Researcher: The target is the Activator of Hsp90 ATPase homologue 1/2-like C-terminal domain-containing protein from Nocardioides, possibly just one domain of it.

Target sequence: MDPHRHVVALDVDAATAFEVFTERISEWWPEAYSPDPDAFDGVRIEPRVGGLVVMTDIHGDELVLGEVTAWDPGTTYAQTWTLTQDPDSPSSLTVRFADTDTGSEVVVEHGGWHEGNVAHRDKFGDWPLILERFAFVSGT

Starting nanobody: EVQLVESGGGLVQAGESLRLSCAASGSIADAERVGWYRQPPGKQREGVAAISSEGYLFYAESVKGRFAISKANAKNTVYLQMNSLRPEDTAVYYCKVHKENNFYWGQGTQVTVSS

Folding the sequences together gives this model.
């Protein structure tokens, strides 16, 4: 089954785009895409392969939503994805960054769909809206 | 190519309001995004407010509830209503349009809020 694939054009360089996507993810991740939007406090990514992707709430409770599988600043970020899925059947997110003449281009692919998890694939139709928030925060 | 001209900036007292306008030389109805950015003194440019092609509104947390973005497609104009202004809102304000994979910026208009 094909990944969800999205291309985002930014007027900042790829290094900045990578920083906003990873280190500043809490500034743009929408609370509506959390288990309890009223309690959402943020998302953090541990900056290394094997690092955890963690969503936190206002009570200090944590939810692991993935594990980092690639960390190449300014070029590639990748993680497994388990939010709303069986932890034993994760999907995957790959994000590639490249400089362009007018800034950068970011390609986001949410894939890794197979018979064990494909039922969840259609839950992820809102990537365009989520990535508009990313673009808004990154537009410097 | 789209040219953008901001107007409506000036010097005001804290708590007052201003309305910025951004006149575009071409259609903004189908732009992927239109918005306002600002550069405070000695700081990097930051996003203030934006409208997506589907009409979703985005605001910086620091301006939510005080600022309102709108656009008038028939006039090719983007507006920013700025209420309850604070000294920290002092900045050069820029209109930005993302259309057909190109980025267009205005020249900026100065907003200065004195205490």
């Amino acid at each position: 089954m094909d990944p969800h694939r999205h291309v985002v054009a930014l007027d900042v360089d790829a290094a900045t785009a990578f920083e906003v996507f990873t280190e500043r993810i809490s500034e743009w991740w929408p609370e509506a895409y959390s288990p309890d939007p009223d309690a959402f406090d943020g998302v953090r990514i541990e900056p290394r392969v094997g690092g955890l992707v963690v969503m936190t709430d206002i009570h200090g409770d944590e939810l692991v939503l993935g594990e980092v599988t690639a960390w190449d600043p300014g070029t590639t970020y990748a993680q497994t994805w388990t939010l709303t899925q069986d932890p034993d059947s994760p999907s995957s997110l790959t994000v590639r960054f490249a400089d362009t003449d007018t800034g950068s281009e970011v390609v986001v692919e949410h894939g890794g769909w197979h018979e064990g998890n494909v039922a969840h694939r259609d839950k992820f139709g809102d990537w365009p809206l989520i990535l508009e928030r990313f673009a808004f925060v990154s537009g410097t | 190519e789209v040219q953008l001209v901001e107007s409506g900036g000036g010097l005001v007292q804290a708590g007052e309001s201003l309305r910025l306008s951004c006149a575009a030389s071409g259609s903004i109805a189908d732009a992927e995004r239109v918005g306002w950015y600002r550069q405070p003194p000695g700081k990097q440019r930051e996003g203030v407010a934006a409208i997506s092609s589907e009409g979703y509104l985005f605001y910086a947390e620091s301006v939510k509830g005080r600022f309102a973005i709108s656009k008038a497609n028939a006039k090719n104009t983007v507006y920013l209503q700025m209420n309850s202004l604070r000294p920290e809102d002092t900045a050069v304000y820029y209109c930005k349009v993302h259309k057909e994979n190109n980025f267009y910026w205005g020249q900026g208009t100065q907003v200065t809020v004195s205490s």

How does the binder sit?

Modeller: All the structures and outcomes here are computed predictions, with no measurements behind them. Numbering is sequential along each chain, not an antibody scheme.

The binder meets a target helix carrying L129, E132, R133 and F136. In CDR2, F58 lies across all four, Y56 rests against L129 and A50 against F136. R33 in CDR1 forms a salt bridge with target E132, and framework Y37 touches target G139, beyond the helix. CDR3 reaches a second patch, where K96 pairs with target D11 and F103 lies against target L10 and D11.

Researcher: Suppose the first step is F103W. Would the nanobody become a poorer binder?

Modeller: No, it is predicted to be about as good as before. The larger ring keeps target L10 and D11 and also reaches A9 on the strand, but that brings no clear gain. The starting sequence remains the working design.

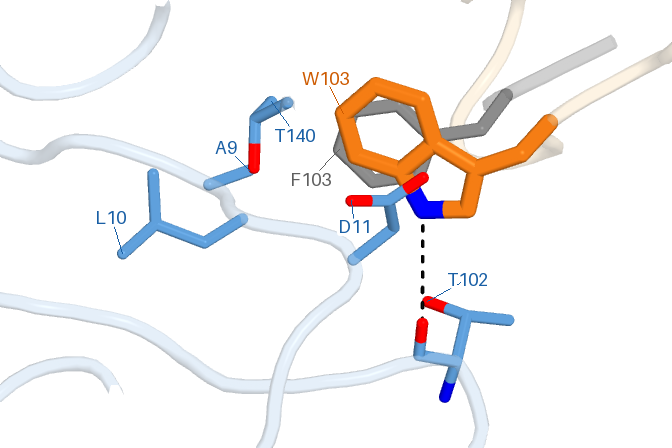
F103W beside target A9, L10 and D11, with the old side chain gray, the new one orange and the target's residues blue. Each close-up shows one of several predicted models, with close polar atoms joined by dashes; the text goes by what most predictions agree on, which may be fewer bonds.

Researcher: If we introduce F58H, what happens to binding?

Modeller: Predicted binding stays put. Histidine keeps the contacts with target E132, R133 and F136 and adds a hydrogen bond to E132, but no longer reaches L129. Binder R33 also gains a bond to the E132 backbone. The polar gains may simply offset the lost hydrophobic contact, and the mutation is not kept.

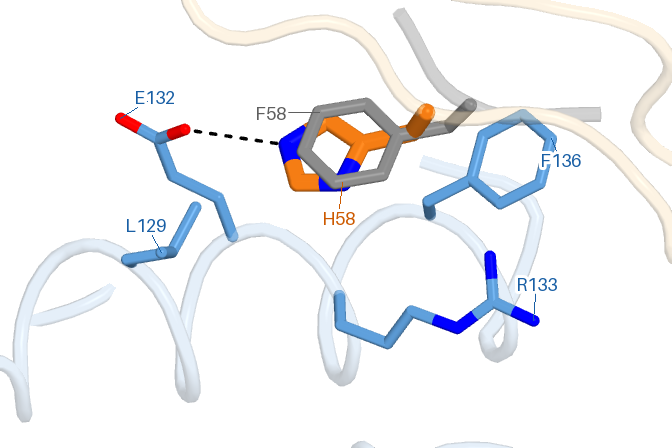
F58H with target L129, E132, R133 and F136.

Researcher: True or false: Y59L would outperform the working design.

Modeller: False, it is predicted to underperform. This CDR2 tyrosine only grazes target F136, yet with leucine the binder has no reliable placement. So light a contact does not explain the loss. Y59 stays.

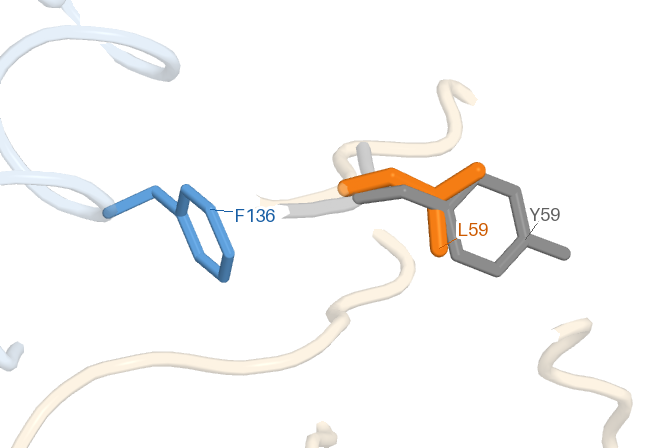
Y59L near target F136.

Researcher: Would R33Q make it a poorer binder?

Modeller: No, a better one, by prediction. Arginine's salt bridge with target E132 goes. Glutamine instead hydrogen-bonds to that residue's backbone and lies against target F136, while binder Y37 gains a bond to the F136 backbone. A shorter, neutral side chain probably fits this part of the helix more closely. R33Q joins the working design.

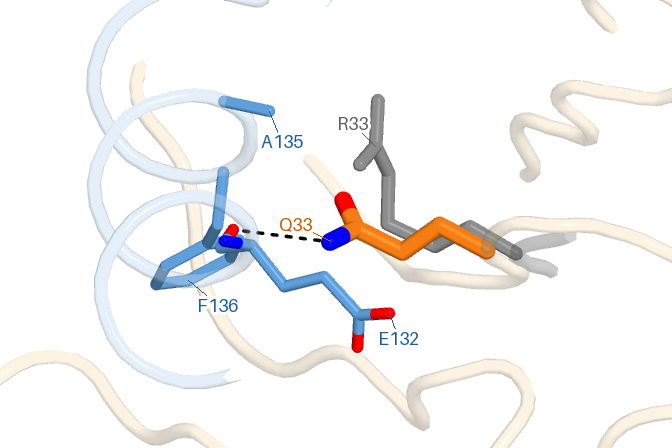
R33Q with target E132, A135 and F136.

Researcher: What happens if F58H and F103W now go in together?

Modeller: Predicted binding increases. H58 again gives up target L129 for a hydrogen bond to E132. W103 covers target A9, L10 and D11, as phenylalanine already does in this background. Binder Q33 loses its contacts with E132 and F136, and binder S52 its touch on E132, so the contacts do not readily explain the gain. Each mutation tied alone when R33 was present, and neither can take sole credit here. Both are carried forward.

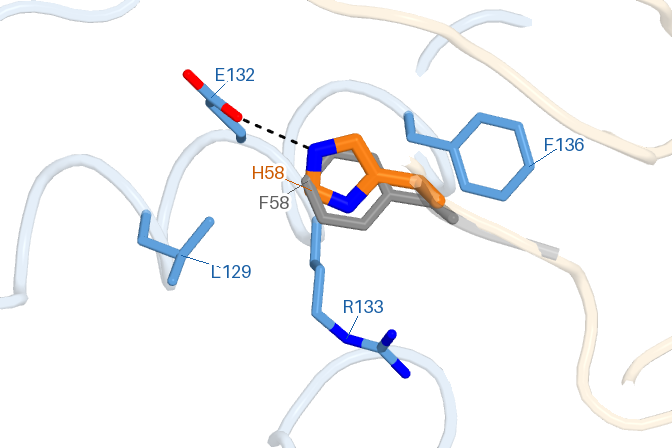
F58H, one of the paired mutations, with target L129, E132, R133 and F136.

Researcher: True or false: E54N would beat this working design.

Modeller: False, it is expected to fall far short. E54 in CDR2 has no lasting contact with the target, but the asparagine variant finds no dependable binding position. The glutamate could matter through its charge or the loop's shape, though the contacts cannot say. It stays.

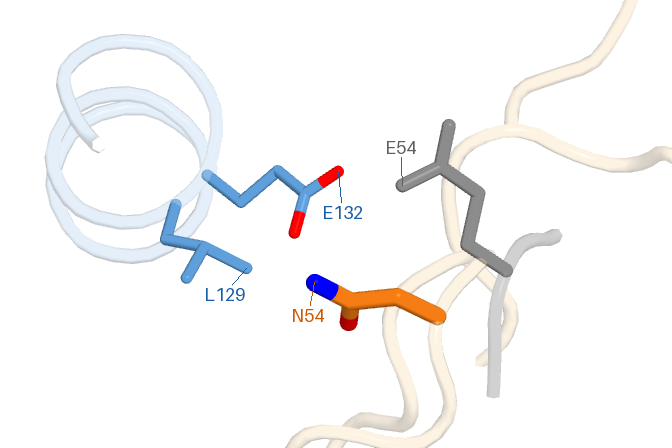
E54N with target L129 and E132.

Researcher: Suppose the next step is Y59T. Would binding be poorer?

Modeller: Yes, much poorer in the prediction. Tyrosine now brushes target R133 and F136, and threonine only F136. That small difference hardly accounts for the outcome. Since leucine also loses ground here, the aromatic ring may help support the binder's own surface next to H58. Y59 is retained.

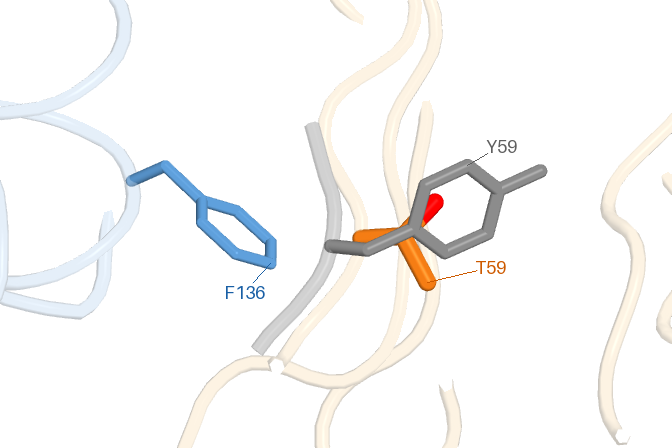
Y59T near target F136.

Researcher: And what does E54G do to binding?

Modeller: Predicted binding decreases sharply. Neither residue holds a contact with the target, and binder S52 even gains one with target E132, so the interface offers no explanation. Both replacements at 54 remove a negative charge, which suggests an indirect role for it. The working design keeps E54.

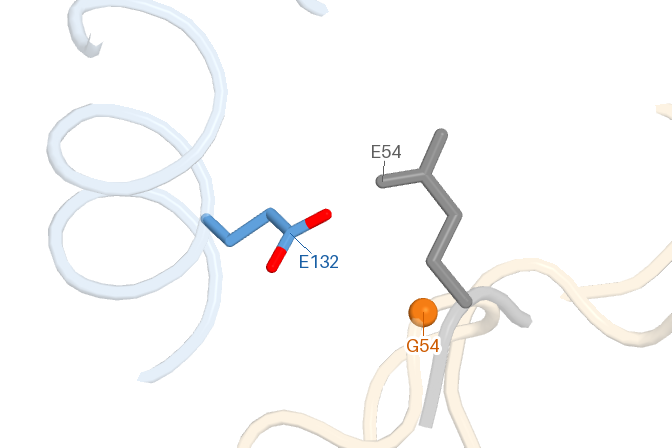
E54G with target E132.

Researcher: True or false: A50L with S52P would outperform the working design.

Modeller: False, the pair is predicted to underperform. In CDR2, leucine still touches target F136 as alanine does, but proline lacks serine's hydroxyl and loses its hydrogen bond to target E132.

The binder also moves. Its Q33 gains a bond to E132, but its Y56 leaves target L129. Its Y37 switches from the backbone of target F136 to that of T140, and its framework R45 leaves the T140 backbone for a salt bridge with target D11. Extra bulk, the missing hydroxyl or proline's rigidity could each contribute. Neither mutation is kept.

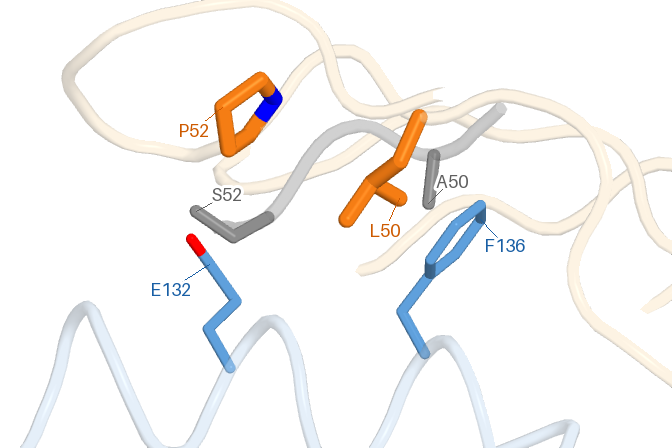
A50L and S52P with target E132 and F136.

Researcher: Would Y56N leave us with a poorer binder?

Modeller: No, the prediction is a better one. Tyrosine touches only target L129. Asparagine keeps that contact and also meets target E132, hydrogen-bonding to it, while binder S52 settles against E132 too. A compact amide seems well suited to joining the hydrogen-bond donors around this glutamate. Y56N enters the working design.

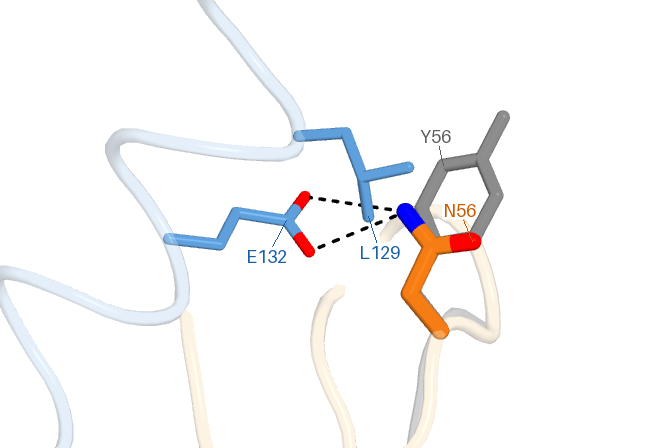
Y56N with target L129 and E132.

Researcher: If we introduce Q33H, what happens?

Modeller: Binding is predicted to decrease greatly. In the working design, Q33 once more bonds to the backbone of target E132 and lies against F136, whereas histidine holds neither contact. Binder Y37 also loses its hold on F136, and binder K96 its bond to the backbone of target G139. The rigid ring probably cannot follow glutamine's path to the helix. Q33 stays.

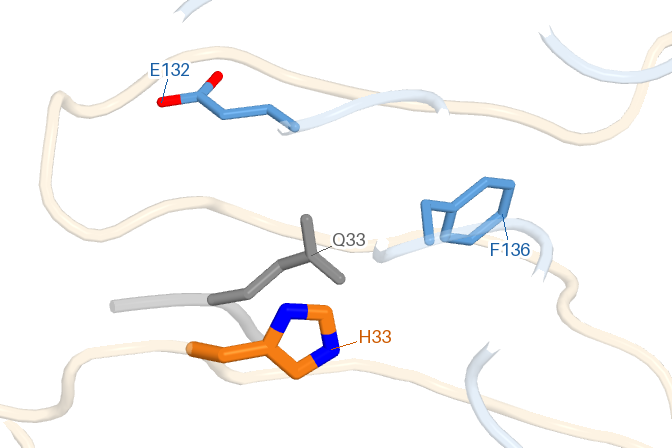
Q33H with target E132 and F136.

Researcher: True or false: W103S would outperform the working design.

Modeller: False, it is expected to do far worse. Tryptophan covers target A9, L10, D11 and T102, while serine keeps no lasting contact. The binder repositions: its Y37 moves from the backbone of target F136 to that of T140, its R45 trades T140 for target D11 and G139, and its S52 loses the bond to target E132. A large ring here seems to anchor the whole arrangement. W103 remains.

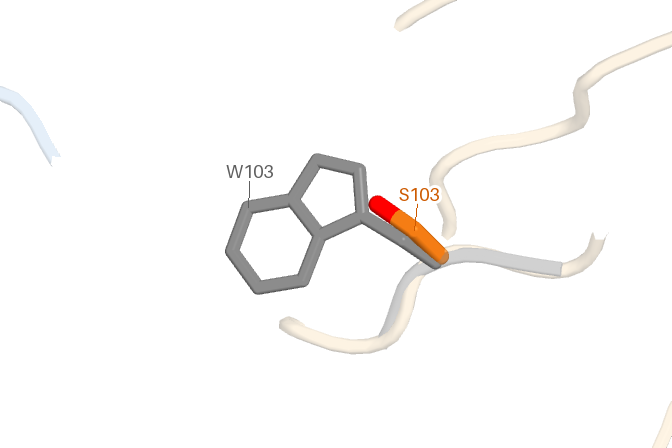
W103S with the old binder laid onto the new pose, where no target residue is close enough to be drawn.

Researcher: Suppose A50G is present. Would the binder be poorer?

Modeller: No, it is predicted to be about as good. Alanine's methyl group rests on target F136, and glycine is hardly in contact with it. That small hydrophobic touch apparently contributes little. The working design keeps A50.

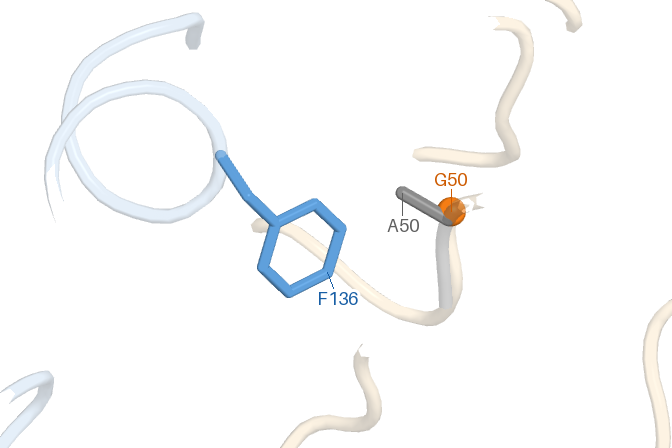
A50G with target F136.

Researcher: What happens to binding with S52Q?

Modeller: Predicted binding decreases by a large margin. Serine both touches and hydrogen-bonds to target E132, while glutamine only touches it. Other contacts go as well: binder N56 no longer rests against E132, Y37 stops leaning on target F136, and K96 loses the backbone of target G139. Glutamine is probably too long to place a donor where the hydroxyl sits. S52 stays.

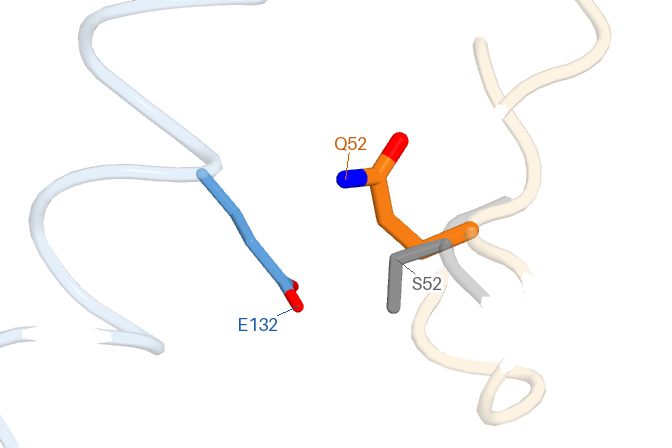
S52Q with target E132.

Researcher: True or false: K96F would outperform the working design.

Modeller: False, it is predicted to do much worse. Lysine forms a salt bridge with target D11 and a hydrogen bond to the backbone of target G139, linking the two loops. Phenylalanine can do neither, and the variant has no convincing docked position. This spot appears to need a positive, hydrogen-bonding side chain, so K96 is retained.

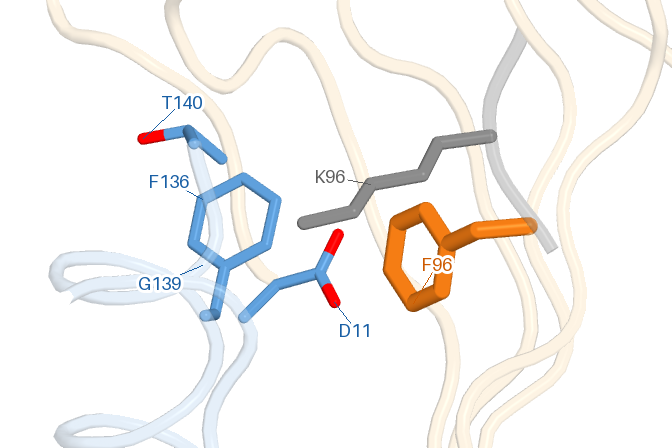
K96F with target D11, F136, G139 and T140.

Researcher: Would S52K make it a poorer binder?

Modeller: Yes, far poorer by prediction. Serine's hydrogen bond to target E132 might seem replaceable by a salt bridge, but with lysine no reliable complex emerges. Together with glutamine's result, this suggests that a short side chain matters more here than a complementary charge. S52 stays.

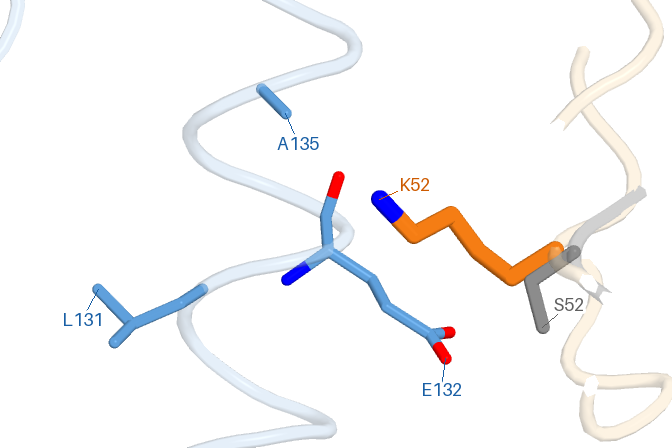
S52K laid onto the earlier design's pose, with target L131, E132 and A135.

Researcher: Which design comes out best overall?

Modeller: The one carrying R33Q, Y56N, F58H and F103W. It is predicted to bind far better than the start, with a confidently modelled interface.

Final sequence: EVQLVESGGGLVQAGESLRLSCAASGSIADAEQVGWYRQPPGKQREGVAAISSEGNLHYAESVKGRFAISKANAKNTVYLQMNSLRPEDTAVYYCKVHKENNWYWGQGTQVTVSS

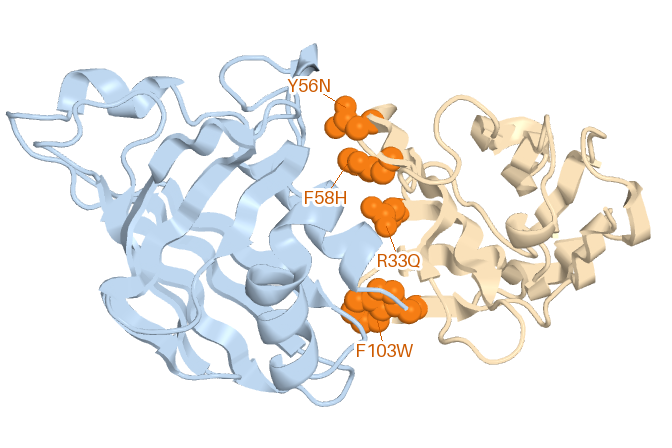
The whole final complex, with the target pale blue, the binder pale orange and the side chains that differ from the start as orange spheres.

Researcher: So what does this target want from a binder?

Modeller: The predictions favor compact polar groups around target E132. Binder S52, N56 and H58 hydrogen-bond to it, and Q33 to its backbone. Target F136 is enclosed by binder Q33, Y37, A50 and H58, though glycine does about as well at 50.

At the second patch, they favor lysine at binder 96 for target D11 and G139, and a large aromatic ring at 103 over target A9 and L10. The framework contributes too: Y37 bonds to the backbone of target F136, R45 and W105 meet target T140, and K64 pairs with target E31.

They also favor keeping binder E54 and Y59, although the first has no lasting contact and the second's bond to target R133 uses only its backbone. They argue against long side chains at 52, the A50L and S52P pair, arginine or histidine in place of Q33, a hydrophobic ring at 96 and a small residue at 103.